How does a protein get a grip on a surface that is greasy and polar at once? The site on our target, a RelE/ParE family toxin from a type II toxin-antitoxin system in Chloroflexota, set broad tryptophan rings beside exposed backbone and charged side chains. A binder had to cover the rings without stranding the polar groups around them. The structures and binding effects I will describe were all predicted by a model, and experiments might tell a different story.

The target sequence was: MSYRVWIDPSAIAETKATPGNMRQLLKRAMKALATDPRPSDSKELDWPPERFQPRRVKIRNWRIIYAVDDADRWVWVLAVRKRPPYDYGDLAQLLRRIG

We started from this nanobody, numbered sequentially along its chain: QVQLQESGGGLVQAGGSLRLSCAASGSTLSNDFAGWYRQAPGKEREFVAGISSTGLGMYADSVKGRFTISRDNAKNTVYLQMNSLKPEDTAVYYCAVSELTDDTIIILGFDVYQYWGQGTQVTVSS

Predicted starting complex, target first:
């Protein structure tokens, strides 16, 4: 059963700013979340159990930070970050965009 | 085939409030994602808030806590309640809607919304 994917405008801007052909790889990975919001190369982020489950998927040195809402079948892509040095310190702020 | 009309804009003092409305006509939207965007002179159009057909909202960081998006599906209308307005909120505000289908893959954000309104001016004086 597929999910709808919404990509935050800041995540769009971050994706467009990536070097080389990373933009297309990241867009493809975001599209794939519609059919599999928990791919094998993703990881649940450390967060209290809530309706929205924050996760990340790894694409080379980049991370897609997203939240899964199984009740309404939404994926909310919140950020695209380069790791290193990204440390997930802004996760609470990212999640507050959803309400 | 769907037309969007914004209303509720105007001139207001800083700290004041306005309520924008976006009425859809021409077809009934039953499963959609609607949003408000704004554009100030010399700037790119930017996201303000969005809402799912079930009422779940999303907000830009710059407006979270001050603006509230809501919808009345019976009236086919989306609202933006704007409180604690600042001069920086001065812009033309646009309503946008994308119909969601039961297709397996829908990616909003990189795709252009299907329908856009004409815009309503909001001016916040200091």
């Amino acid at each position: 059963m597929s999910y709808r994917v919404w990509i935050d405008p800041s995540a769009i801007a971050e994706t467009k700013a990536t070097p080389g052909n990373m933009r297309q790889l990241l867009k493809r990975a975001m599209k794939a979340l519609a059919t599999d919001p928990r791919p094998s190369d993703s990881k649940e982020l450390d967060w209290p159990p809530e309706r929205f489950q924050p996760r990340r998927v790894k694409i080379r040195n980049w991370r897609i930070i997203y939240a899964v809402d199984d009740a309404d079948r939404w994926v909310w892509v919140l950020a695209v970050r380069k790791r290193p040095p990204y440390d997930y310190g802004d996760l609470a702020q990212l999640l507050r965009r959803i309400g | 085939q769907v037309q969007l009309q914004e209303s509720g804009g105007g001139l207001v003092q800083a700290g004041g409030s306005l309520r924008l409305s976006c009425a859809a006509s021409g077809s009934t939207l039953s499963n959609d994602f609607a949003g408000w965007y704004r554009q100030a002179p010399g700037k790119e159009r930017e996201f303000v808030a969005g809402i799912s057909s079930t009422g779940l909202g999303m907000y830009a960081d710059s407006v979270k806590g001050r603006f509230t998006i809501s919808r009345d599906n019976a009236k086919n209308t989306v609202y933006l309640q704007m409180n604690s307005l600042k001069p920086e909120d001065t812009a033309v505000y646009y309503c946008a809607v994308s119909e969601l289908t039961d297709d397996t893959i829908i990616i909003l954000g990189f795709d252009v919304y299907q329908y856009w309104g004409q815009g309503t001016q909001v001016t916040v004086s200091s």

In the starting model, the nanobody's CDR1, CDR2 and framework covered the target's Trp6, Trp74 and Trp76. CDR3 paired its backbone with the target strand bearing Val5 and Ile7, while CDR2 did likewise with the target's tail. A script chose the replacements, always in the nanobody, and each candidate was compared with the working design, meaning the best one up to that point.

The first candidate changed leucine 56 to serine in CDR2, where the leucine lay against the target's Phe52, Trp76 and Ile98. It ranked lower. Serine made a hydrogen bond to the target's Asp72 but gave up the hydrophobic contacts, and the nanobody's Asp61 stopped packing against the target's Arg97. The new bond was probably poor payment for uncovering a greasy patch.

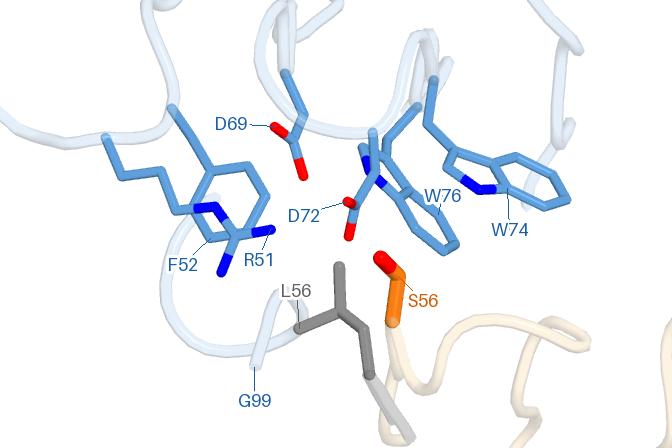
Leucine 56 to serine near the target's Phe52, Asp72 and Trp76, with the old side chain in gray, the new one in orange and target residues in blue. These views use one predicted model apiece and draw its polar contacts as dashes; the description keeps to bonds found in a majority of the models.

In CDR1, phenylalanine 33 to tyrosine altered a ring that touched the target's Trp6, Trp74 and Trp76. This was predicted to diminish binding sharply. The model could not place the nanobody with confidence, so there were no new contacts to inspect. One plausible reading is that the added hydroxyl found neither room nor a partner among the tryptophans.

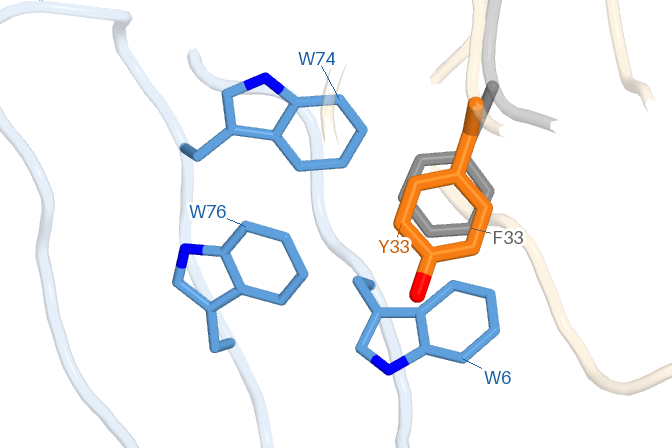
Phenylalanine 33 to tyrosine, with the target's Trp6, Trp74 and Trp76.

Next came leucine 100 to glutamate in CDR3, at a side chain resting on the target's Arg4 and Trp74. The candidate ranked far lower, again without a reliable docked structure. A nearby arginine might seem to invite an acid, but a carboxylate is costly to strip of water, and it was likely a poor cover for the tryptophan ring.

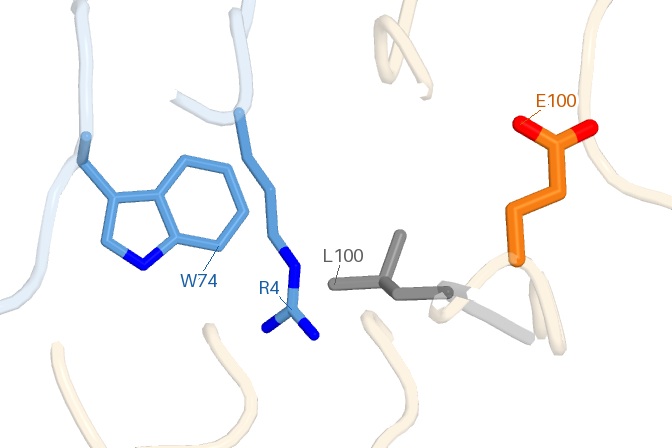
Leucine 100 to glutamate, with the target's Arg4 and Trp74.

Serine 98 to valine concerned a CDR3 residue with no consistent contact with the target. It was predicted to boost binding, and this candidate became the working design. Valine made no lasting contact either, though the nanobody's Ile107 gained a backbone hydrogen bond with the target's Ile7, and its Leu56 drew away from the target's Phe52. Valine favors extended backbone, so it may have helped set the shape of the loop from behind.

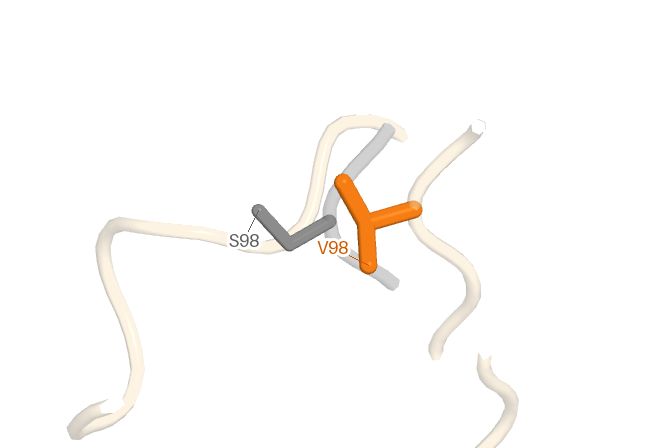
Serine 98 to valine, with no target residue close enough to be drawn.

Back in CDR1, asparagine 31 to threonine replaced a residue that only grazed the target's Arg4. The result ranked lower. Threonine had no steady partner, and the nanobody's Ile106 lost its packing on the target's Val5. Such a faint original contact hardly explains the drop, which may have been indirect.

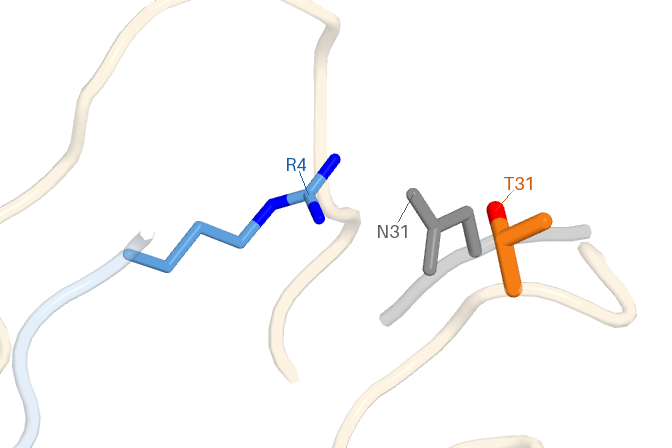
Asparagine 31 to threonine, with the target's Arg4.

Methionine 58 to phenylalanine took us to a CDR2 side chain nestled among the target's Trp6, Trp76, Arg97 and Ile98. Predicted binding diminished. The ring kept only Trp76 and Ile98, and although the nanobody's Tyr59 gained a backbone hydrogen bond to Arg97, its Leu56 and Ile106 both lost packing. A flat, rigid ring probably fitted this recess less well than an aliphatic chain.

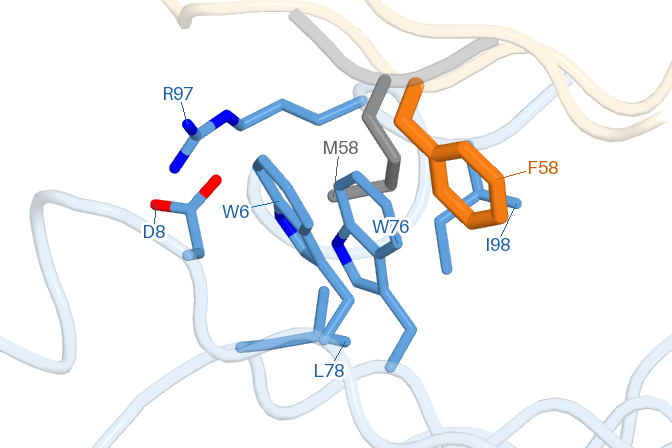
Methionine 58 to phenylalanine, among the target's Trp6, Trp76, Arg97 and Ile98.

One candidate combined threonine 54 to glycine in CDR2 with isoleucine 105 to threonine in CDR3. Thr54 packed against and hydrogen-bonded to the target's Asp72, while Ile105 paired its backbone with the target's Val5. The ranking hardly moved, and neither replacement was kept. Glycine merely brushed the target's Arg51 and Asp72, and Thr105 preserved the backbone bond. Unless the effects cancelled, neither original side chain was essential.

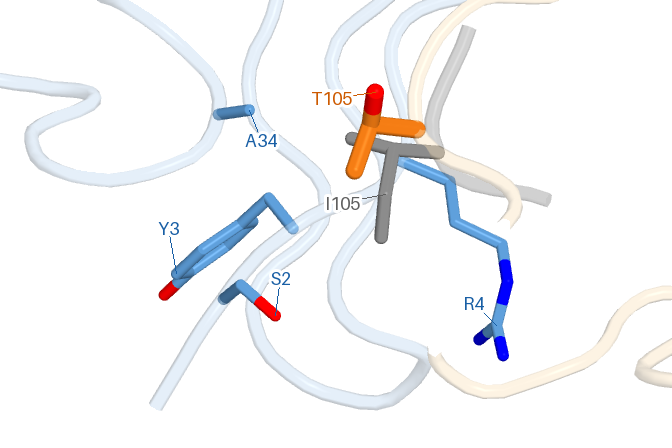
Isoleucine 105 to threonine, near the target's Tyr3, Arg4 and Ala34.

Isoleucine 106 to valine trimmed a CDR3 side chain that leaned on the target's Val5 and Lys31. This one ranked higher and was carried forward alongside Val98. Valine kept those contacts and added the target's Ile7, while the nanobody's Leu56 returned to the target's Phe52. Losing a carbon may have let the loop settle more snugly against the strand.

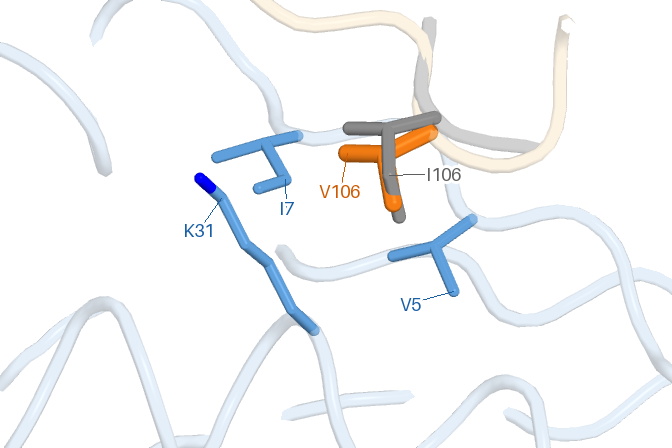
Isoleucine 106 to valine, with the target's Val5, Ile7 and Lys31.

Farther along CDR3, tyrosine 113 to threonine removed a ring that made only glancing contact with the target's Trp6. The model predicted greatly diminished binding. Threonine had no stable contact, and the nanobody's Thr104 and Ile105 lost hydrogen bonds to the target's Arg4 and Val5. Its Ile58-equivalent methionine also left the target's Ile98, though Ile107 and Leu108 picked up some packing. I suspect that the tyrosine braced the loop, a job that a list of target contacts would miss.

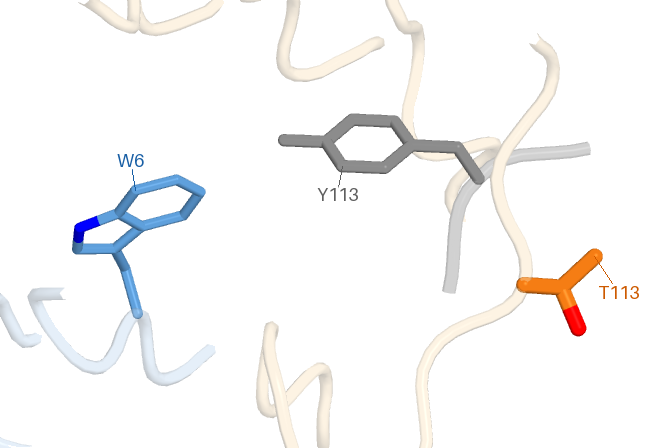
Tyrosine 113 to threonine, with the target's Trp6.

With leucine 56 to phenylalanine, we returned to the CDR2 residue then touching the target's Phe52 and Trp76. This candidate ranked much lower. The ring retained both partners and reached the target's Ile98 and Gly99, but in CDR3, Thr104 lost its bond to the target's Arg4 and Val106 left the target's Lys31. The extra bulk may have shifted the whole nanobody, buying local contact at a distant cost.

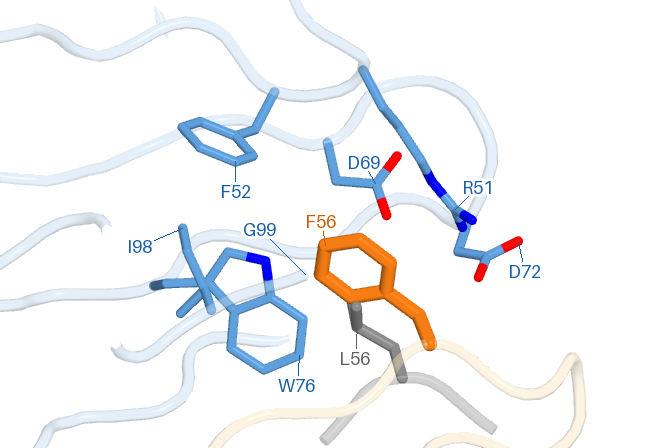
Leucine 56 to phenylalanine, near the target's Phe52, Trp76, Ile98 and Gly99.

Phenylalanine 33 to leucine put an aliphatic group where the CDR1 ring met the target's Trp6, Trp74 and Trp76. Down went the ranking, by a wide margin. Leucine reached only Trp6, and the nanobody's Met58, Thr104 and Val106 also lost contacts. Taken with the tyrosine result, this suggested a need for a broad ring with no polar tip.

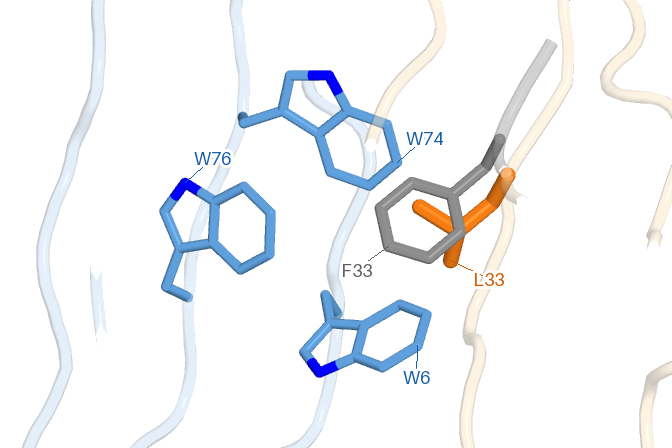
Phenylalanine 33 to leucine, with the target's Trp6, Trp74 and Trp76.

Leucine 100 to glycine and leucine 108 to threonine arrived together in CDR3. The former leucine touched the target's Arg4 and Trp74, and the latter its Ile7 and Ile12. The pair was predicted to diminish binding severely. Glycine held no steady contact, Thr108 kept only Ile7, and the nanobody's Thr104 traded its bond to Arg4 for packing on the target's Ala34. Lost hydrophobic cover was the likely cause, although we could not divide the blame.

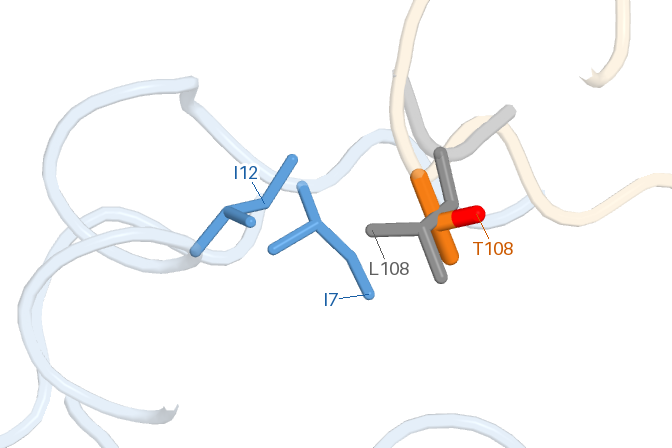
Leucine 108 to threonine, with the target's Ile7 and Ile12.

Threonine 54 to tyrosine changed the CDR2 residue that hydrogen-bonded to the target's Asp72. It ranked far below the working design. Tyrosine packed on Asp72 without the bond, and CDR3 rearranged: Asp102 gained a salt bridge to the target's Arg4, Val106 took over from Ile105 in pairing with the target's Val5, and Thr104 lost its bond. Since glycine had been tolerated here in a paired replacement, bulk seemed a likelier culprit than the missing bond to Asp72.

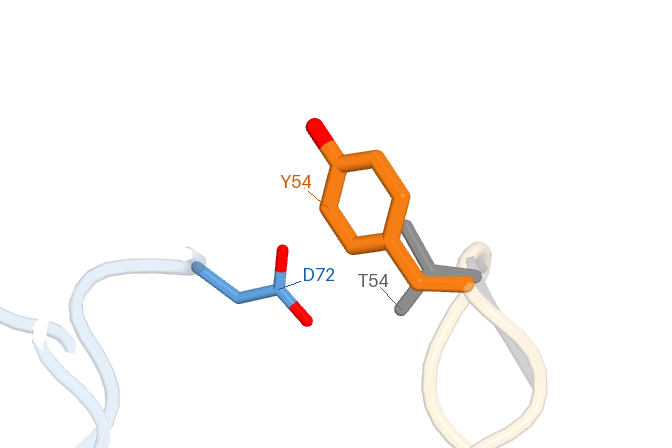
Threonine 54 to tyrosine, with the target's Asp72.

Another CDR2 candidate joined serine 52 to threonine with methionine 58 to isoleucine. The serine touched the target's Trp74, and the methionine by then spanned its Trp6, Asp8, Trp76, Arg97 and Ile98. Together they were predicted to boost binding, and both entered the working design. Thr52 reached Trp76 as well as Trp74, Ile58 kept Trp6, Trp76 and Arg97, and the framework's Lys64 gained a hydrogen bond to the backbone of the target's Gly99. Compact, branched side chains may have fitted the tryptophans more firmly, but neither replacement was tested alone.

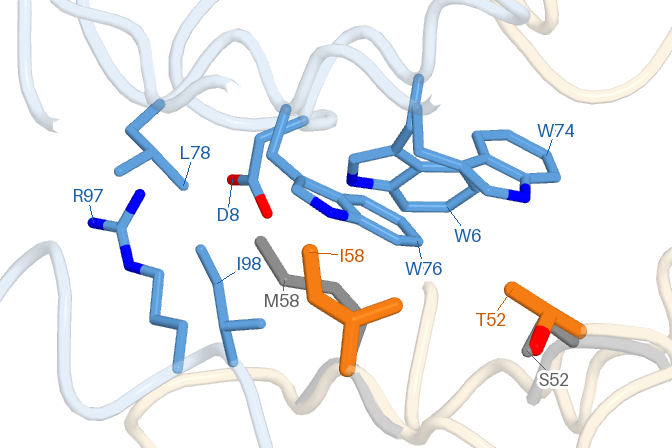
Serine 52 to threonine and methionine 58 to isoleucine, near the target's Trp6, Trp74, Trp76 and Arg97.

Threonine 54 to isoleucine exchanged the hydroxyl bonded to the target's Asp72 for hydrocarbon. The candidate ranked lower. Isoleucine still packed against the aspartate but could offer it no side-chain hydrogen bond. A larger nonpolar group probably screened the charge from water, which glycine would not have done.

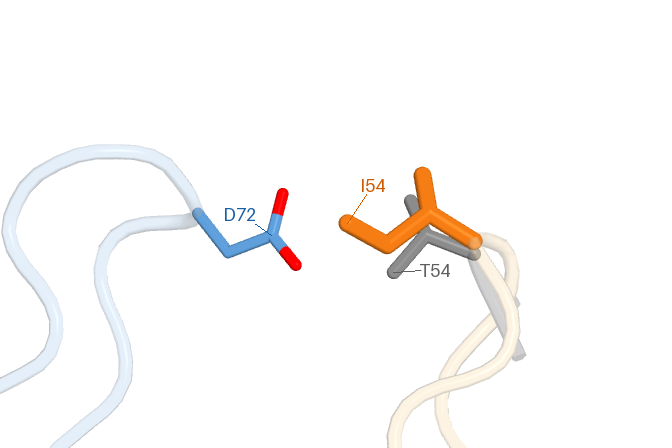
Threonine 54 to isoleucine, with the target's Asp72.

Leucine 56 to threonine was then paired with isoleucine 105 to threonine. Leu56 lay on the target's Phe52, Trp76 and Ile98, and Ile105 shared a backbone bond with its Val5. Predicted binding was essentially unchanged, so the working design stood. Thr56 kept Phe52 and Trp76 and bonded to the target's Arg51, while Thr105 held the backbone pairing and touched the target's Arg4. In the framework, Asp61 swapped its salt bridge with the target's Arg97 for a bond to Gln93, and Lys64 let go of the target's Gly99. Gains and losses seemed to balance, with threonine's methyl perhaps preserving packing that serine had lacked.

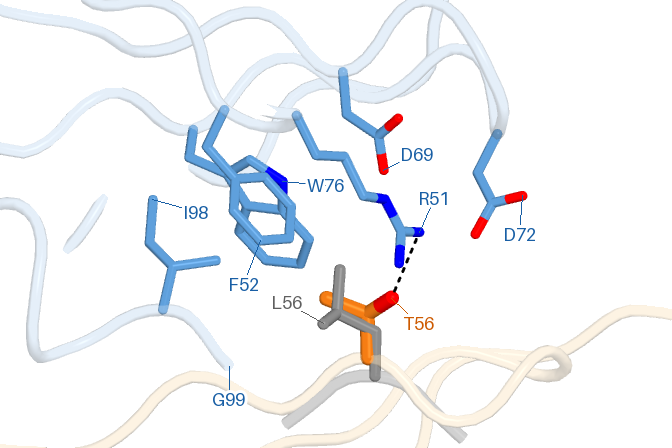
Leucine 56 to threonine, near the target's Arg51, Phe52 and Trp76.

Leucine 56 to isoleucine moved the branch point of that same side chain on the target's Phe52, Trp76 and Ile98. It ranked about level and was not adopted. Isoleucine packed on the target's Arg51 and Phe52, the nanobody's Ile58 picked up the target's Ile98, and Asp61 and Lys64 shifted much as they just had. The position apparently accepted more than one medium-sized shape.

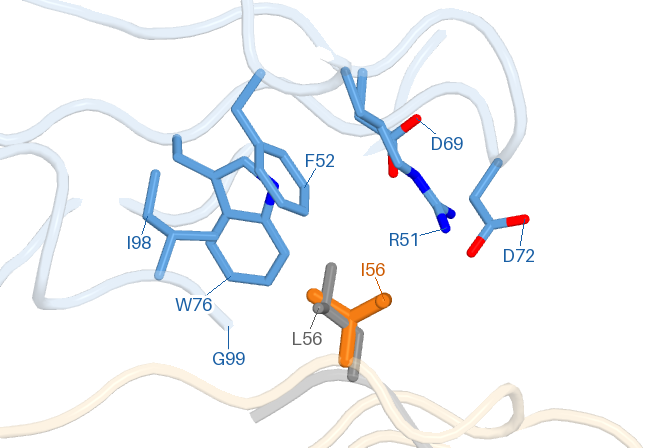
Leucine 56 to isoleucine, near the target's Arg51, Phe52, Trp76 and Ile98.

In CDR3, threonine 101 to aspartate altered a residue with a backbone hydrogen bond to the target's Arg4. The ranking held steady, and threonine stayed. The bond survived and the nanobody's Ile105 gained contact with the target's Ala34, but no salt bridge appeared. A bond made through backbone presumably cared little about the side chain.

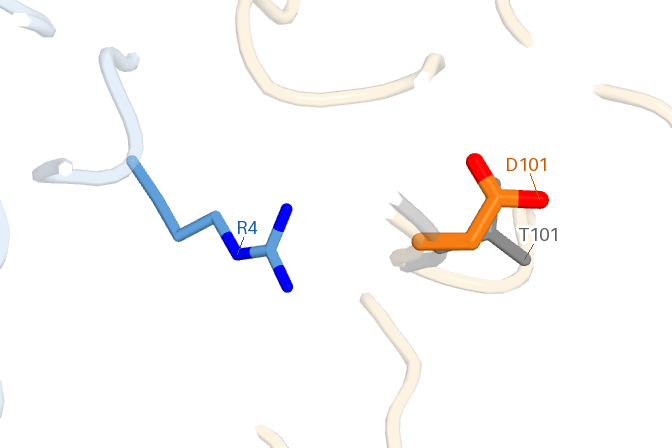
Threonine 101 to aspartate, with the target's Arg4.

The best design overall therefore carried serine 52 to threonine, methionine 58 to isoleucine, serine 98 to valine and isoleucine 106 to valine. It ranked far higher than the starting nanobody, and its interface was predicted with confidence.

Its sequence was: QVQLQESGGGLVQAGGSLRLSCAASGSTLSNDFAGWYRQAPGKEREFVAGITSTGLGIYADSVKGRFTISRDNAKNTVYLQMNSLKPEDTAVYYCAVVELTDDTIVILGFDVYQYWGQGTQVTVSS

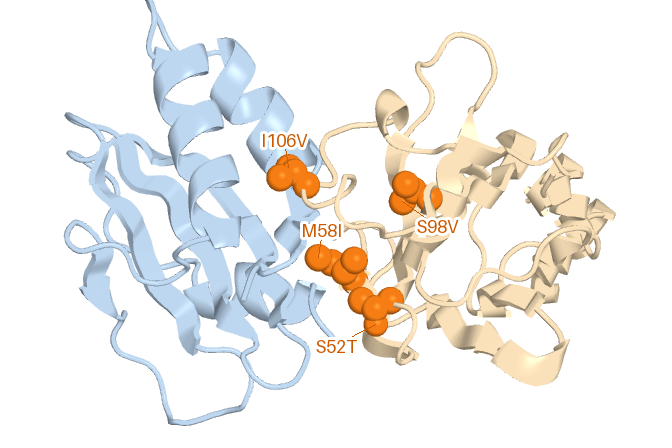
The whole final complex, with the target in pale blue, the nanobody in pale orange and the side chains that differ from the start as orange spheres.

So what did this target want? The predictions favored close hydrophobic cover for its Trp6, Trp74 and Trp76, supplied by the nanobody's Phe33, Leu100, the Thr52 and Ile58 pair, and a medium-sized side chain at 56. They favored a small residue at 54, facing the target's Asp72. Backbone pairing ran from CDR2 to the target's Arg97 and Gly99, and from CDR3 to its Val5 and Ile7, with the nanobody's Val106 and Leu108 packing alongside. Behind that loop, the predictions preferred Val98 and Tyr113, despite their having little or no contact with the target.

They went against aromatic rings at nanobody positions 54, 56 and 58, a greasy group at 54, serine at 56, an acid at 100, threonine at 31 or 113, and either tyrosine or leucine at 33. Above all, they favored modest changes of shape that kept the tryptophans covered and the backbones paired.